The target offers its binder a mostly helical surface. A greasy patch of leucine, isoleucine and alanine runs through the middle, lysines and arginines stand around it, and a short loop at one edge exposes backbone that can take part in hydrogen bonds. The protein is a putative addiction module antidote protein from Pseudomonadota, the kind of protein that typically neutralizes a partner toxin. The sequence used here may be only one domain of it.

Target sequence: MSQIQDFPVRAESAEARTLNDILDRTQDDAAQIILALGALAKNYGMSRLARETGLSRESLYKSLSGTRSPEFATILKILSALDLDLVVRDKPISAR

The starting binder is a minibinder of 83 residues. Its first two helices cover the greasy patch, and its third lies along the loop.

Starting binder: SDEFEFYQNFLKNPELAVALISLYTLKIKNIKNPDMSIEDLKDDKAFLKEAVKKYKDSEVYKEFKEAYEKIKKLLKEKKKKEQ

Co-folded model of the target and the binder:
Amino acid sequence: MSQIQDFPVRAESAEARTLNDILDRTQDDAAQIILALGALAKNYGMSRLARETGLSRESLYKSLSGTRSPEFATILKILSALDLDLVVRDKPISAR
Amino acid sequence: SDEFEFYQNFLKNPELAVALISLYTLKIKNIKNPDMSIEDLKDDKAFLKEAVKKYKDSEVYKEFKEAYEKIKKLLKEKKKKEQ
């Protein structure tokens, strides 16, 4: 039961918790979501991320600026380099 | 520049800035900097310098200032080792 090789390492990583906390509070604003990913990218290191994704540092700053429309494939490359998966869940039902 | 635009858009949102400072705090606390490049440390320093200026009258000023000072120290140490 200690196999973790092909699954998310630490489902509760600080990076994943931080991003998900921001997403829970965001009003489905694409710019806010992209900037939240930018926080993780900045913490990881933009030069390191550029090397691992094959993107230039300049392209990363453009894609994560919140004022551009990056391709979704670019977002997936960034998430993959950060060792993150996308997971879809139902929105919570709100009485308020 | 694209980097400057990123900084300005990011710093308009204090929740994102606080989230980033939380990540920096964990990074600095848990790392002896084996994989931080000088280029990335320079980026961190530039960003934190702007954040300190932006939030100087805020409750989060102390956290940004501490992160800024720690990144400056790490950058100096990294440069000395690579000379």
């Amino acid at each position: 039961m200690s196999q973790i090789q092909d699954f998310p390492v630490r489902a509760e990583s600080a990076e994943a918790r931080t991003l998900n906390d921001i997403l829970d509070r965001t009003q489905d604003d694409a710019a806010q979501i992209i900037l939240a990913l930018g926080a993780l990218a900045k913490n990881y290191g933009m030069s390191r991320l550029a090397r691992e994704t094959g993107l230039s540092r300049e392209s990363l700053y453009k894609s994560l600026s919140g004022t551009r429309s990056p391709e979704f494939a670019t977002i997936l490359k960034i998430l993959s380099a950060l060792d993150l998966d996308l997971v879809v869940r139902d929105k919570p039902i709100s009485a308020r | 520049s694209d980097e400057f635009e990123f900084y300005q858009n990011f710093l308009k949102n204090p929740e994102l800035a606080v989230a980033l400072i939380s990540l920096y705090t964990l990074k600095i606390k848990n790392i002896k900097n084996p994989d931080m490049s000088i280029e990335d440390l320079k980026d961190d320093k530039a960003f934190l310098k702007e954040a300190v200026k932006k939030y100087k009258d805020s409750e989060v000023y102390k956290e940004f200032k501490e992160a800024y000072e720690k990144i400056k120290k790490l950058l100096k140490e990294k440069k000395k080792k690579e000379q």

In the starting model, binder residues Phe6, Phe10, Leu16, Leu20 and Leu23 filled the greasy middle, touching target residues such as Leu35, Ala36 and Ala39. Acidic binder residues, among them Glu15, Glu39, Asp40 and Asp43, faced the target's basic and polar rim. Every structure and every verdict on binding below was computed; nothing was measured in a laboratory. Each variant was compared with the best design so far, called the parent.

The first variant carried Y24M, in the middle of the binder's second helix. With Y24M, the predicted hold of the binder on the target loosened greatly. In the parent, Tyr24 only grazed target residues Lys42 and Asn43. The model of the variant never settled into a dependable arrangement of the two chains, so there were no new contacts to compare and the cause stayed open. The starting design remained the parent.

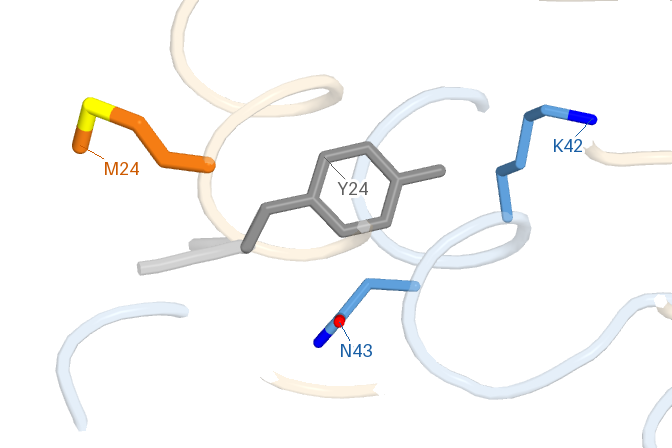
Close-up of Y24M, with the old side chain gray, the new one orange, and target residues Lys42 and Asn43 blue. Here and below, any dashes link polar atoms that lie close in one sampled model; a bond that most other predictions lack is treated as absent in the text.

The next variant carried K27L, one turn further along the same helix. For it, the modelled binding affinity declined sharply. The side chain of Lys27 had hydrogen-bonded to the backbone of target Asn43 and rested against that residue. Leucine cannot make such a hydrogen bond, which may be part of the reason, but no reliable docked model emerged to show what replaced it. The parent was kept.

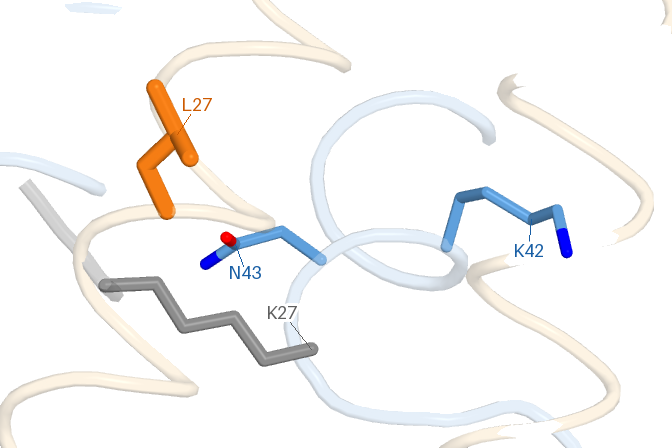
Close-up of K27L, laid onto the earlier design's pose, with target residues Lys42 and Asn43.

Two mutations came together in the next variant: Y7D on the first helix and K45V on the third. Its predicted outcome, with the parent as the point of comparison, was a gain. Tyr7 had lain against target Lys42; Asp7 formed a salt bridge with it, a natural match of opposite charges. Position 45 had no steady target contact before or after. Binder residues Asp2 and Glu5 lost their salt bridges with target Arg68, so the gain was not free of cost. Since the mutations were made together, neither can be given the credit. Both were carried forward.

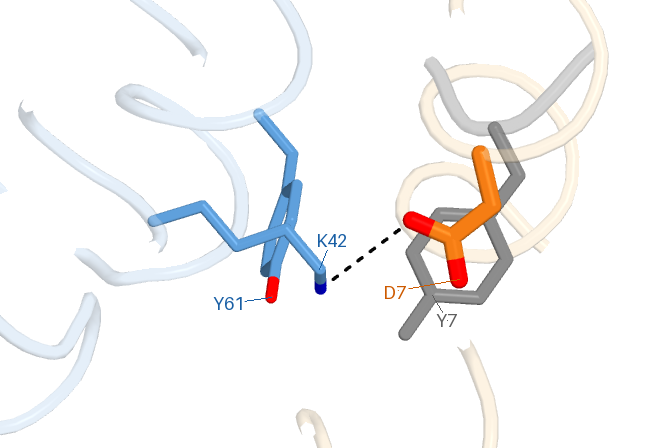
Close-up of Y7D, with target residues Lys42 and Tyr61.

L23Y came next, on the second helix. Predicted binding affinity following L23Y turned out lower. Leu23 had nestled against target residues Glu15, Leu40 and Asn43. Tyr23 touched more of the target, adding Thr18 and Ala39, and its side chain hydrogen-bonded to the backbone of Glu15 and Leu19. The contact list therefore does not explain the loss. The larger tyrosine may simply have fitted less comfortably in a space that suited leucine. Leu23 stayed.

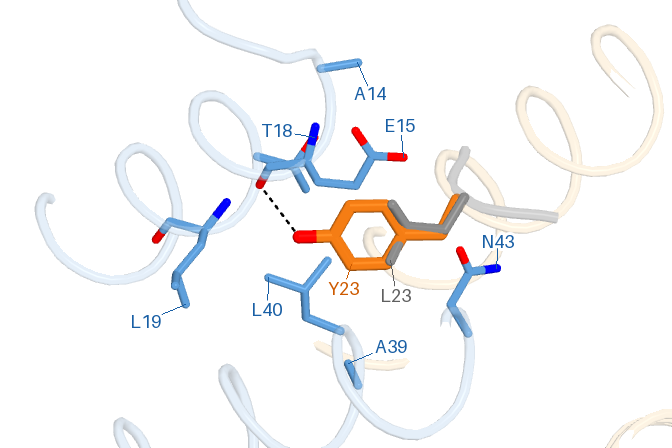
Close-up of L23Y, with target residues Ala14, Glu15, Thr18, Leu19, Ala39, Leu40 and Asn43.

The next variant paired D7M with K27D. With these mutations, the computed hold of the binder on the target loosened. Met7 had no steady partner where Asp7 had bridged to target Lys42. Asp27 still hydrogen-bonded to target Asn43, but it now sat close to target Glu15, which has the same negative charge. Both changes made the charges fit less well, a plausible reason for the decline, though the pair cannot be untangled. The parent kept Asp7 and Lys27.

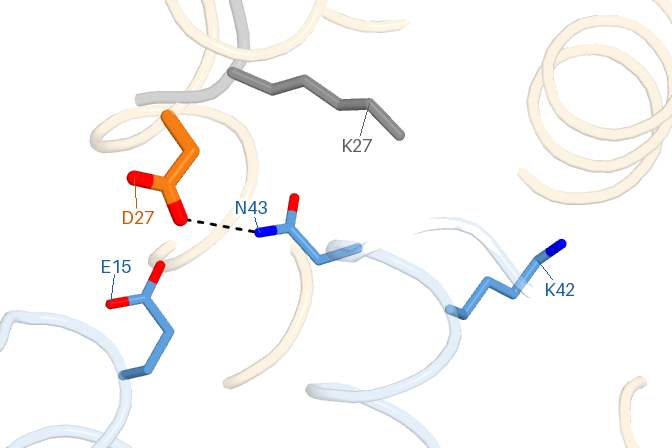
Close-up of K27D, with target residues Glu15, Lys42 and Asn43.

N13E and D40L were then made together, the first in the loop after helix 1 and the second on helix 3. For this variant, the predicted binding affinity declined by a wide margin. In the parent, Asn13 hydrogen-bonded to target Gln32. Asp40 sat against target Gly45 and Ser47 and hydrogen-bonded to the backbone of Met46, Ser47 and Arg48, as well as to the side chain of Ser47. Leucine cannot replace those hydrogen bonds, which may have mattered, but the model gave no trustworthy pose and the two mutations were not separated. Neither was kept.

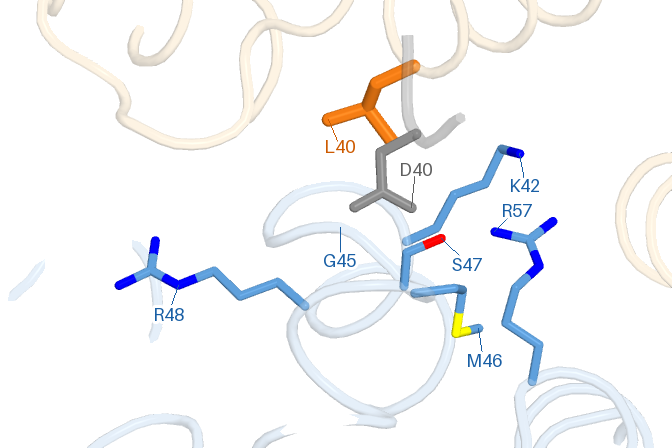
Close-up of D40L, with target residues Lys42, Gly45, Met46, Ser47, Arg48 and Arg57.

Position 40 changed again in a variant that combined D2L with D40T. Its expected outcome, with the parent as the point of comparison, was a loss. Leu2, near the start of the binder, still lay against target Lys62 and now touched Glu58 too. Thr40, however, had no steady contact with the target loop, and binder Glu39 lost its hydrogen bond to target Ser47. The missing loop contacts are a reasonable suspect, but D2L came along in the same variant. The parent was unchanged.

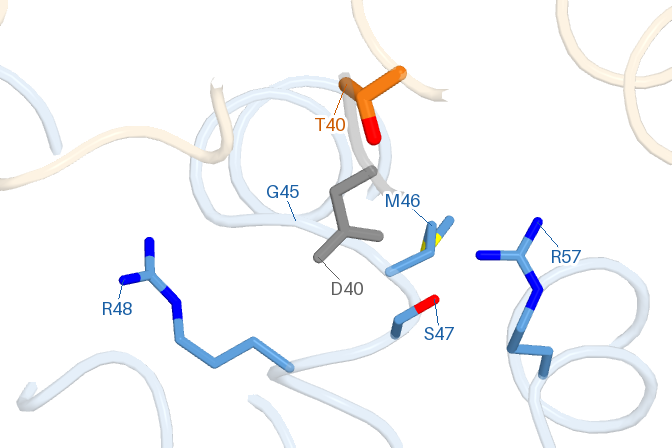
Close-up of D40T, with target residues Gly45, Met46, Ser47, Arg48 and Arg57.

D40E followed, alone this time. Modelled binding affinity following D40E turned out far lower. Glutamate carries the same negative charge as aspartate but is one carbon longer. Instead of the parent's network of hydrogen bonds, Glu40 made only glancing contact with target Ser47 and Arg48. Binder Glu39 and Asp43 also lost hydrogen bonds, to target Ser47 and Tyr61. Charge alone was evidently not enough in this model, and the shorter side chain probably suits the loop better. Asp40 stayed.

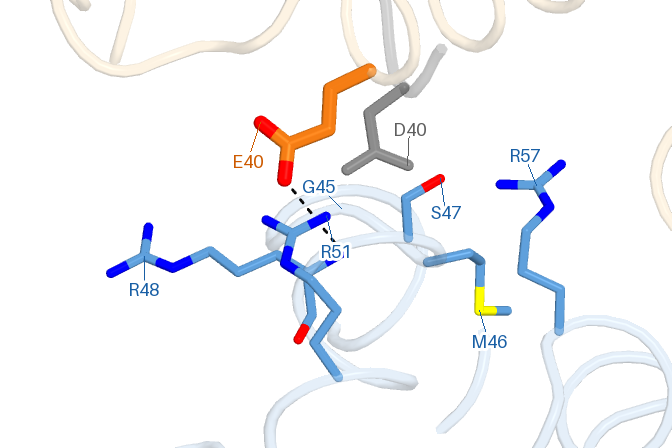
Close-up of D40E, with target residues Gly45, Met46, Ser47, Arg48, Arg51 and Arg57.

At the start of the binder, D2S was tried by itself. With D2S, the predicted hold of the binder on the target was essentially unchanged. Asp2 had rested on target Lys62 but lay close to Glu58, a residue of like charge. Ser2 kept the contact with Lys62 and hydrogen-bonded to Glu58. Removing a charge that had both a favorable and an unfavorable neighbor may have roughly balanced out. The parent kept Asp2.

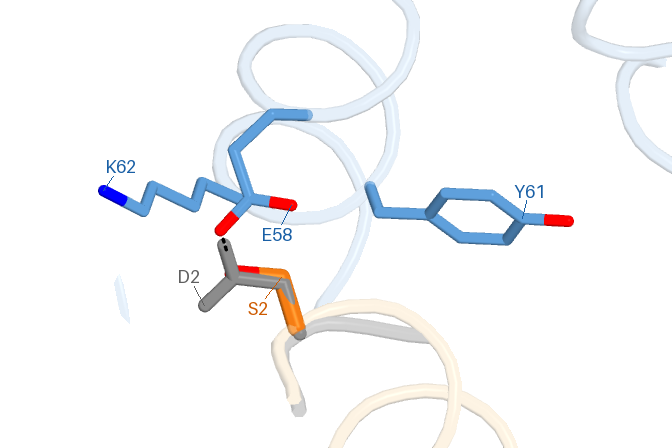
Close-up of D2S, with target residues Glu58, Tyr61 and Lys62.

Y24S returned to the second helix. For this variant, the computed binding affinity declined. Tyr24 had brushed against target Lys42 and Asn43, while Ser24 only skimmed Asn43. Serine is small and polar, so it probably covered too little of the target to make up for the lost tyrosine. The parent kept Tyr24.

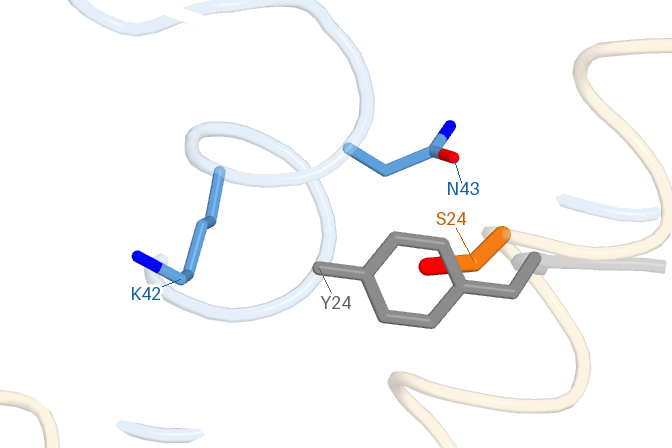
Close-up of Y24S, with target residues Lys42 and Asn43.

Y24M was then made again, now on a parent that carried Asp7 and Val45. Its predicted outcome, with that parent as the point of comparison, was a gain. This time the model settled, and the backbone of Met24 hydrogen-bonded to target Asn43. Binder Leu23 lost its contact with target Leu40, and Asp43 its hydrogen bond to Tyr61. Methionine is long and flexible, which may have helped it fit where serine fell short. Why the same mutation failed in the starting design is not explained by the contacts. Met24 was carried forward.

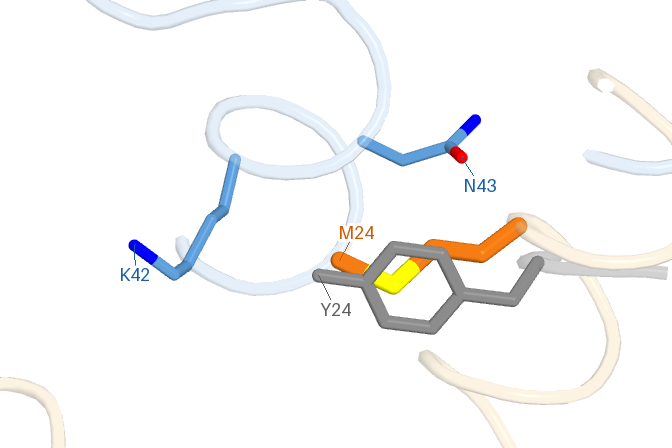
Close-up of Y24M on the later parent, with target residues Lys42 and Asn43.

D35E altered the loop before the third helix. Predicted binding affinity following D35E turned out about the same. Asp35 had formed a salt bridge with target Arg48 and lain against it, and Glu35 did both as well. Keeping the negative charge probably kept most of what this position offers. The parent retained Asp35.

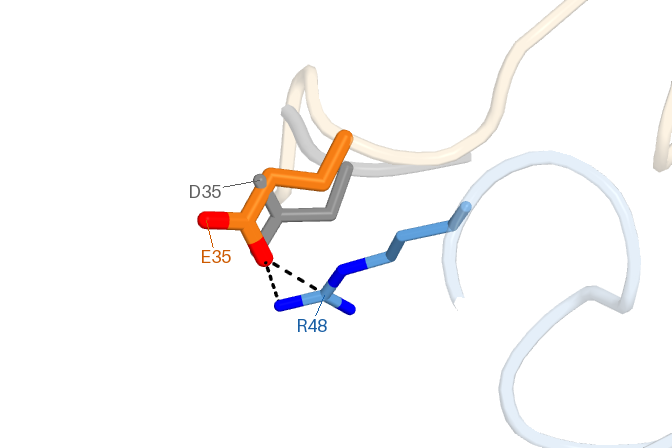
Close-up of D35E, with target residue Arg48.

E15R reversed a charge on the second helix. With E15R, the modelled hold of the binder on the target loosened. Glu15 had formed a salt bridge with target Arg25; Arg15 put a second positive charge beside it. Binder Asn9 and Phe10 gained contacts with target Leu35 and Gly38, but these did not rescue the variant. Repulsion between like charges is the likeliest reason. Glu15 stayed.

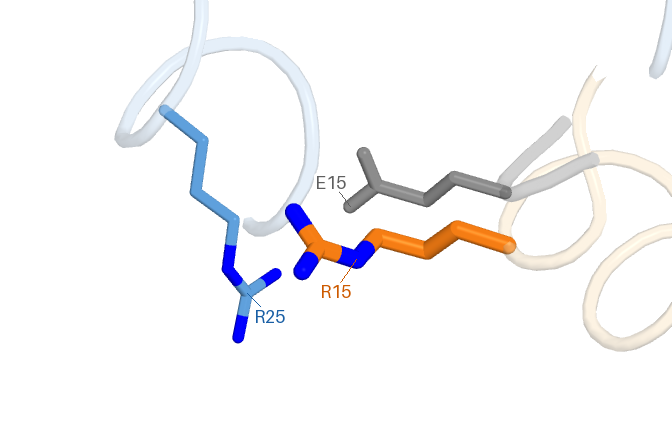
Close-up of E15R, with target residue Arg25.

L23V trimmed a greasy side chain. For this variant, the expected binding affinity declined sharply. In the parent, Leu23 touched target Ala14, Glu15, Thr18 and Asn43; Val23 reached only Asn43. The backbone hydrogen bond from Met24 to target Asn43 also disappeared. Valine is shorter than leucine and probably left part of the surface uncovered. Leu23 was kept.

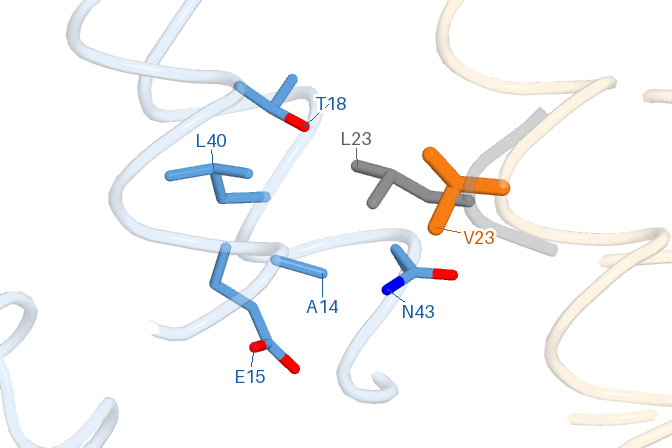
Close-up of L23V, with target residues Ala14, Glu15, Thr18, Leu40 and Asn43.

F10V made a similar cut on the first helix. Its computed outcome, with the parent as the point of comparison, was a gain. Phe10 had lain over target Leu35 and Ala39, and Val10 kept only Leu35. Around it, binder Phe6 and Asn9 gained contact with Leu35, and Glu3 formed a salt bridge with target Lys42. The smaller side chain may have let its neighbors sit closer. Val10 was carried forward.

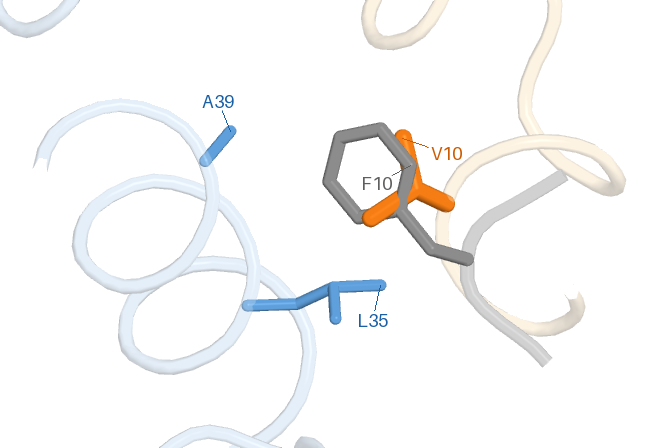
Close-up of F10V, with target residues Leu35 and Ala39.

K54V lay further along the third helix. Predicted binding affinity following K54V turned out about the same. Neither Lys54 nor Val54 had a steady contact with the target, which fits the lack of effect. The parent kept Lys54.

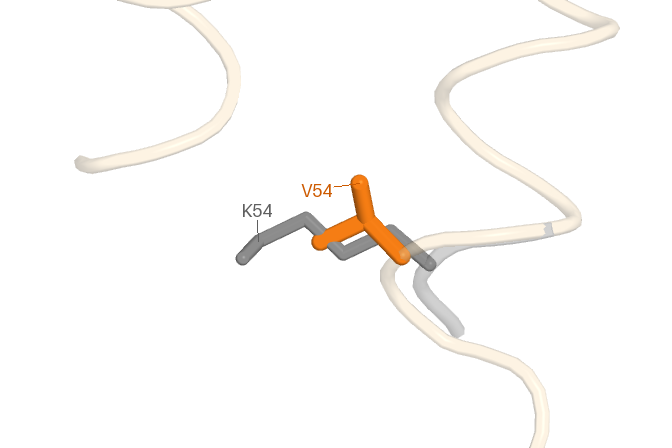
Close-up of K54V, with no target residue near enough to be drawn.

L16F and F47D were made together, on helices 2 and 3. With them, the predicted hold of the binder on the target loosened greatly. Leu16 had filled a greasy spot beside target Leu35, Ala36 and Ala39, while Phe47 had covered target Lys42. The model found no dependable pose, so the contacts cannot show what went wrong or which mutation mattered more. The bulkier phenylalanine and the loss of a greasy side chain are both possible causes. Neither mutation was kept.

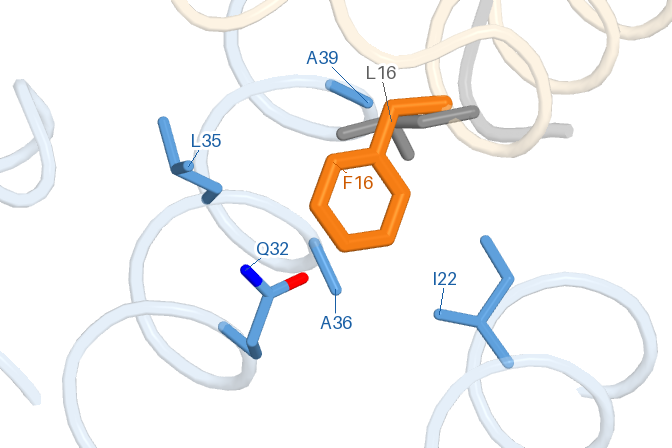
Close-up of L16F, with target residues Ile22, Gln32, Leu35, Ala36 and Ala39.

E15D shortened the acid that faces target Arg25. For this variant, the modelled binding affinity held steady. The salt bridge gave way to a slight touch, yet the negative charge remained near the arginine, which may be enough here. The parent kept Glu15.

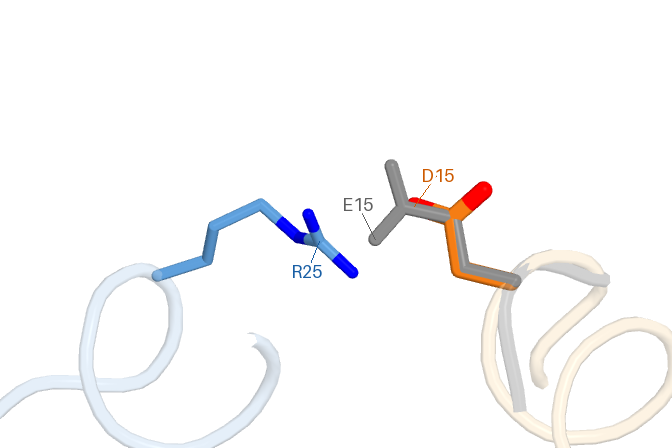
Close-up of E15D, with target residue Arg25.

The last variant carried D2E. Its predicted outcome, with the parent as the point of comparison, was a wash. Asp2 had formed a salt bridge with target Lys62; Glu2 still touched Lys62 but bridged to Arg68 instead. Both acids lay close to target Glu58, so one favorable pairing may simply have replaced another. Asp2 stayed.

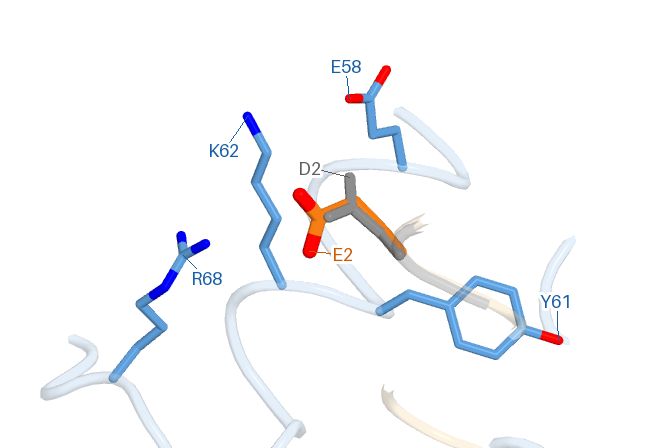
Close-up of D2E, with target residues Glu58, Tyr61, Lys62 and Arg68.

The best design overall was therefore the parent that emerged from F10V. It carries Y7D, K45V, Y24M and F10V, and it was predicted to bind far better than the starting binder.

Final binder: SDEFEFDQNVLKNPELAVALISLMTLKIKNIKNPDMSIEDLKDDVAFLKEAVKKYKDSEVYKEFKEAYEKIKKLLKEKKKKEQ

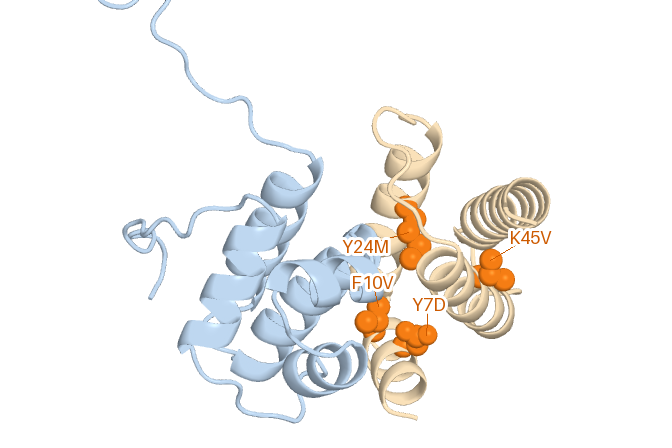
The whole final complex, with the target pale blue, the binder pale orange, and the side chains that differ from the start shown as orange spheres.

Taken together, the predictions favor a binder that fills the greasy middle with side chains of the right size and surrounds it with well-placed acids. Position 23 favors leucine, since both the larger tyrosine and the smaller valine scored worse. Position 10 favors valine over phenylalanine, so more bulk is not always better. Position 24 favors methionine over tyrosine or serine, but only in the later parent.

On the rim, position 40 wants aspartate: glutamate alone was much worse, and threonine and leucine also failed, though each came with a second mutation. Position 15 wants a negative charge facing target Arg25; either acid served, and arginine did not. Position 35 likewise accepted either acid opposite target Arg48. Aspartate at position 7 suits target Lys42, but its benefit was never separated from that of K45V. Lysine is the safest choice at position 27, where leucine failed in the starting design and aspartate failed alongside D7M.

Position 2 is more forgiving, as serine and glutamate both matched aspartate, and position 54 seems to matter little. The choices to avoid are a positive charge beside Arg25, a longer acid at the loop, and a change of size at position 23.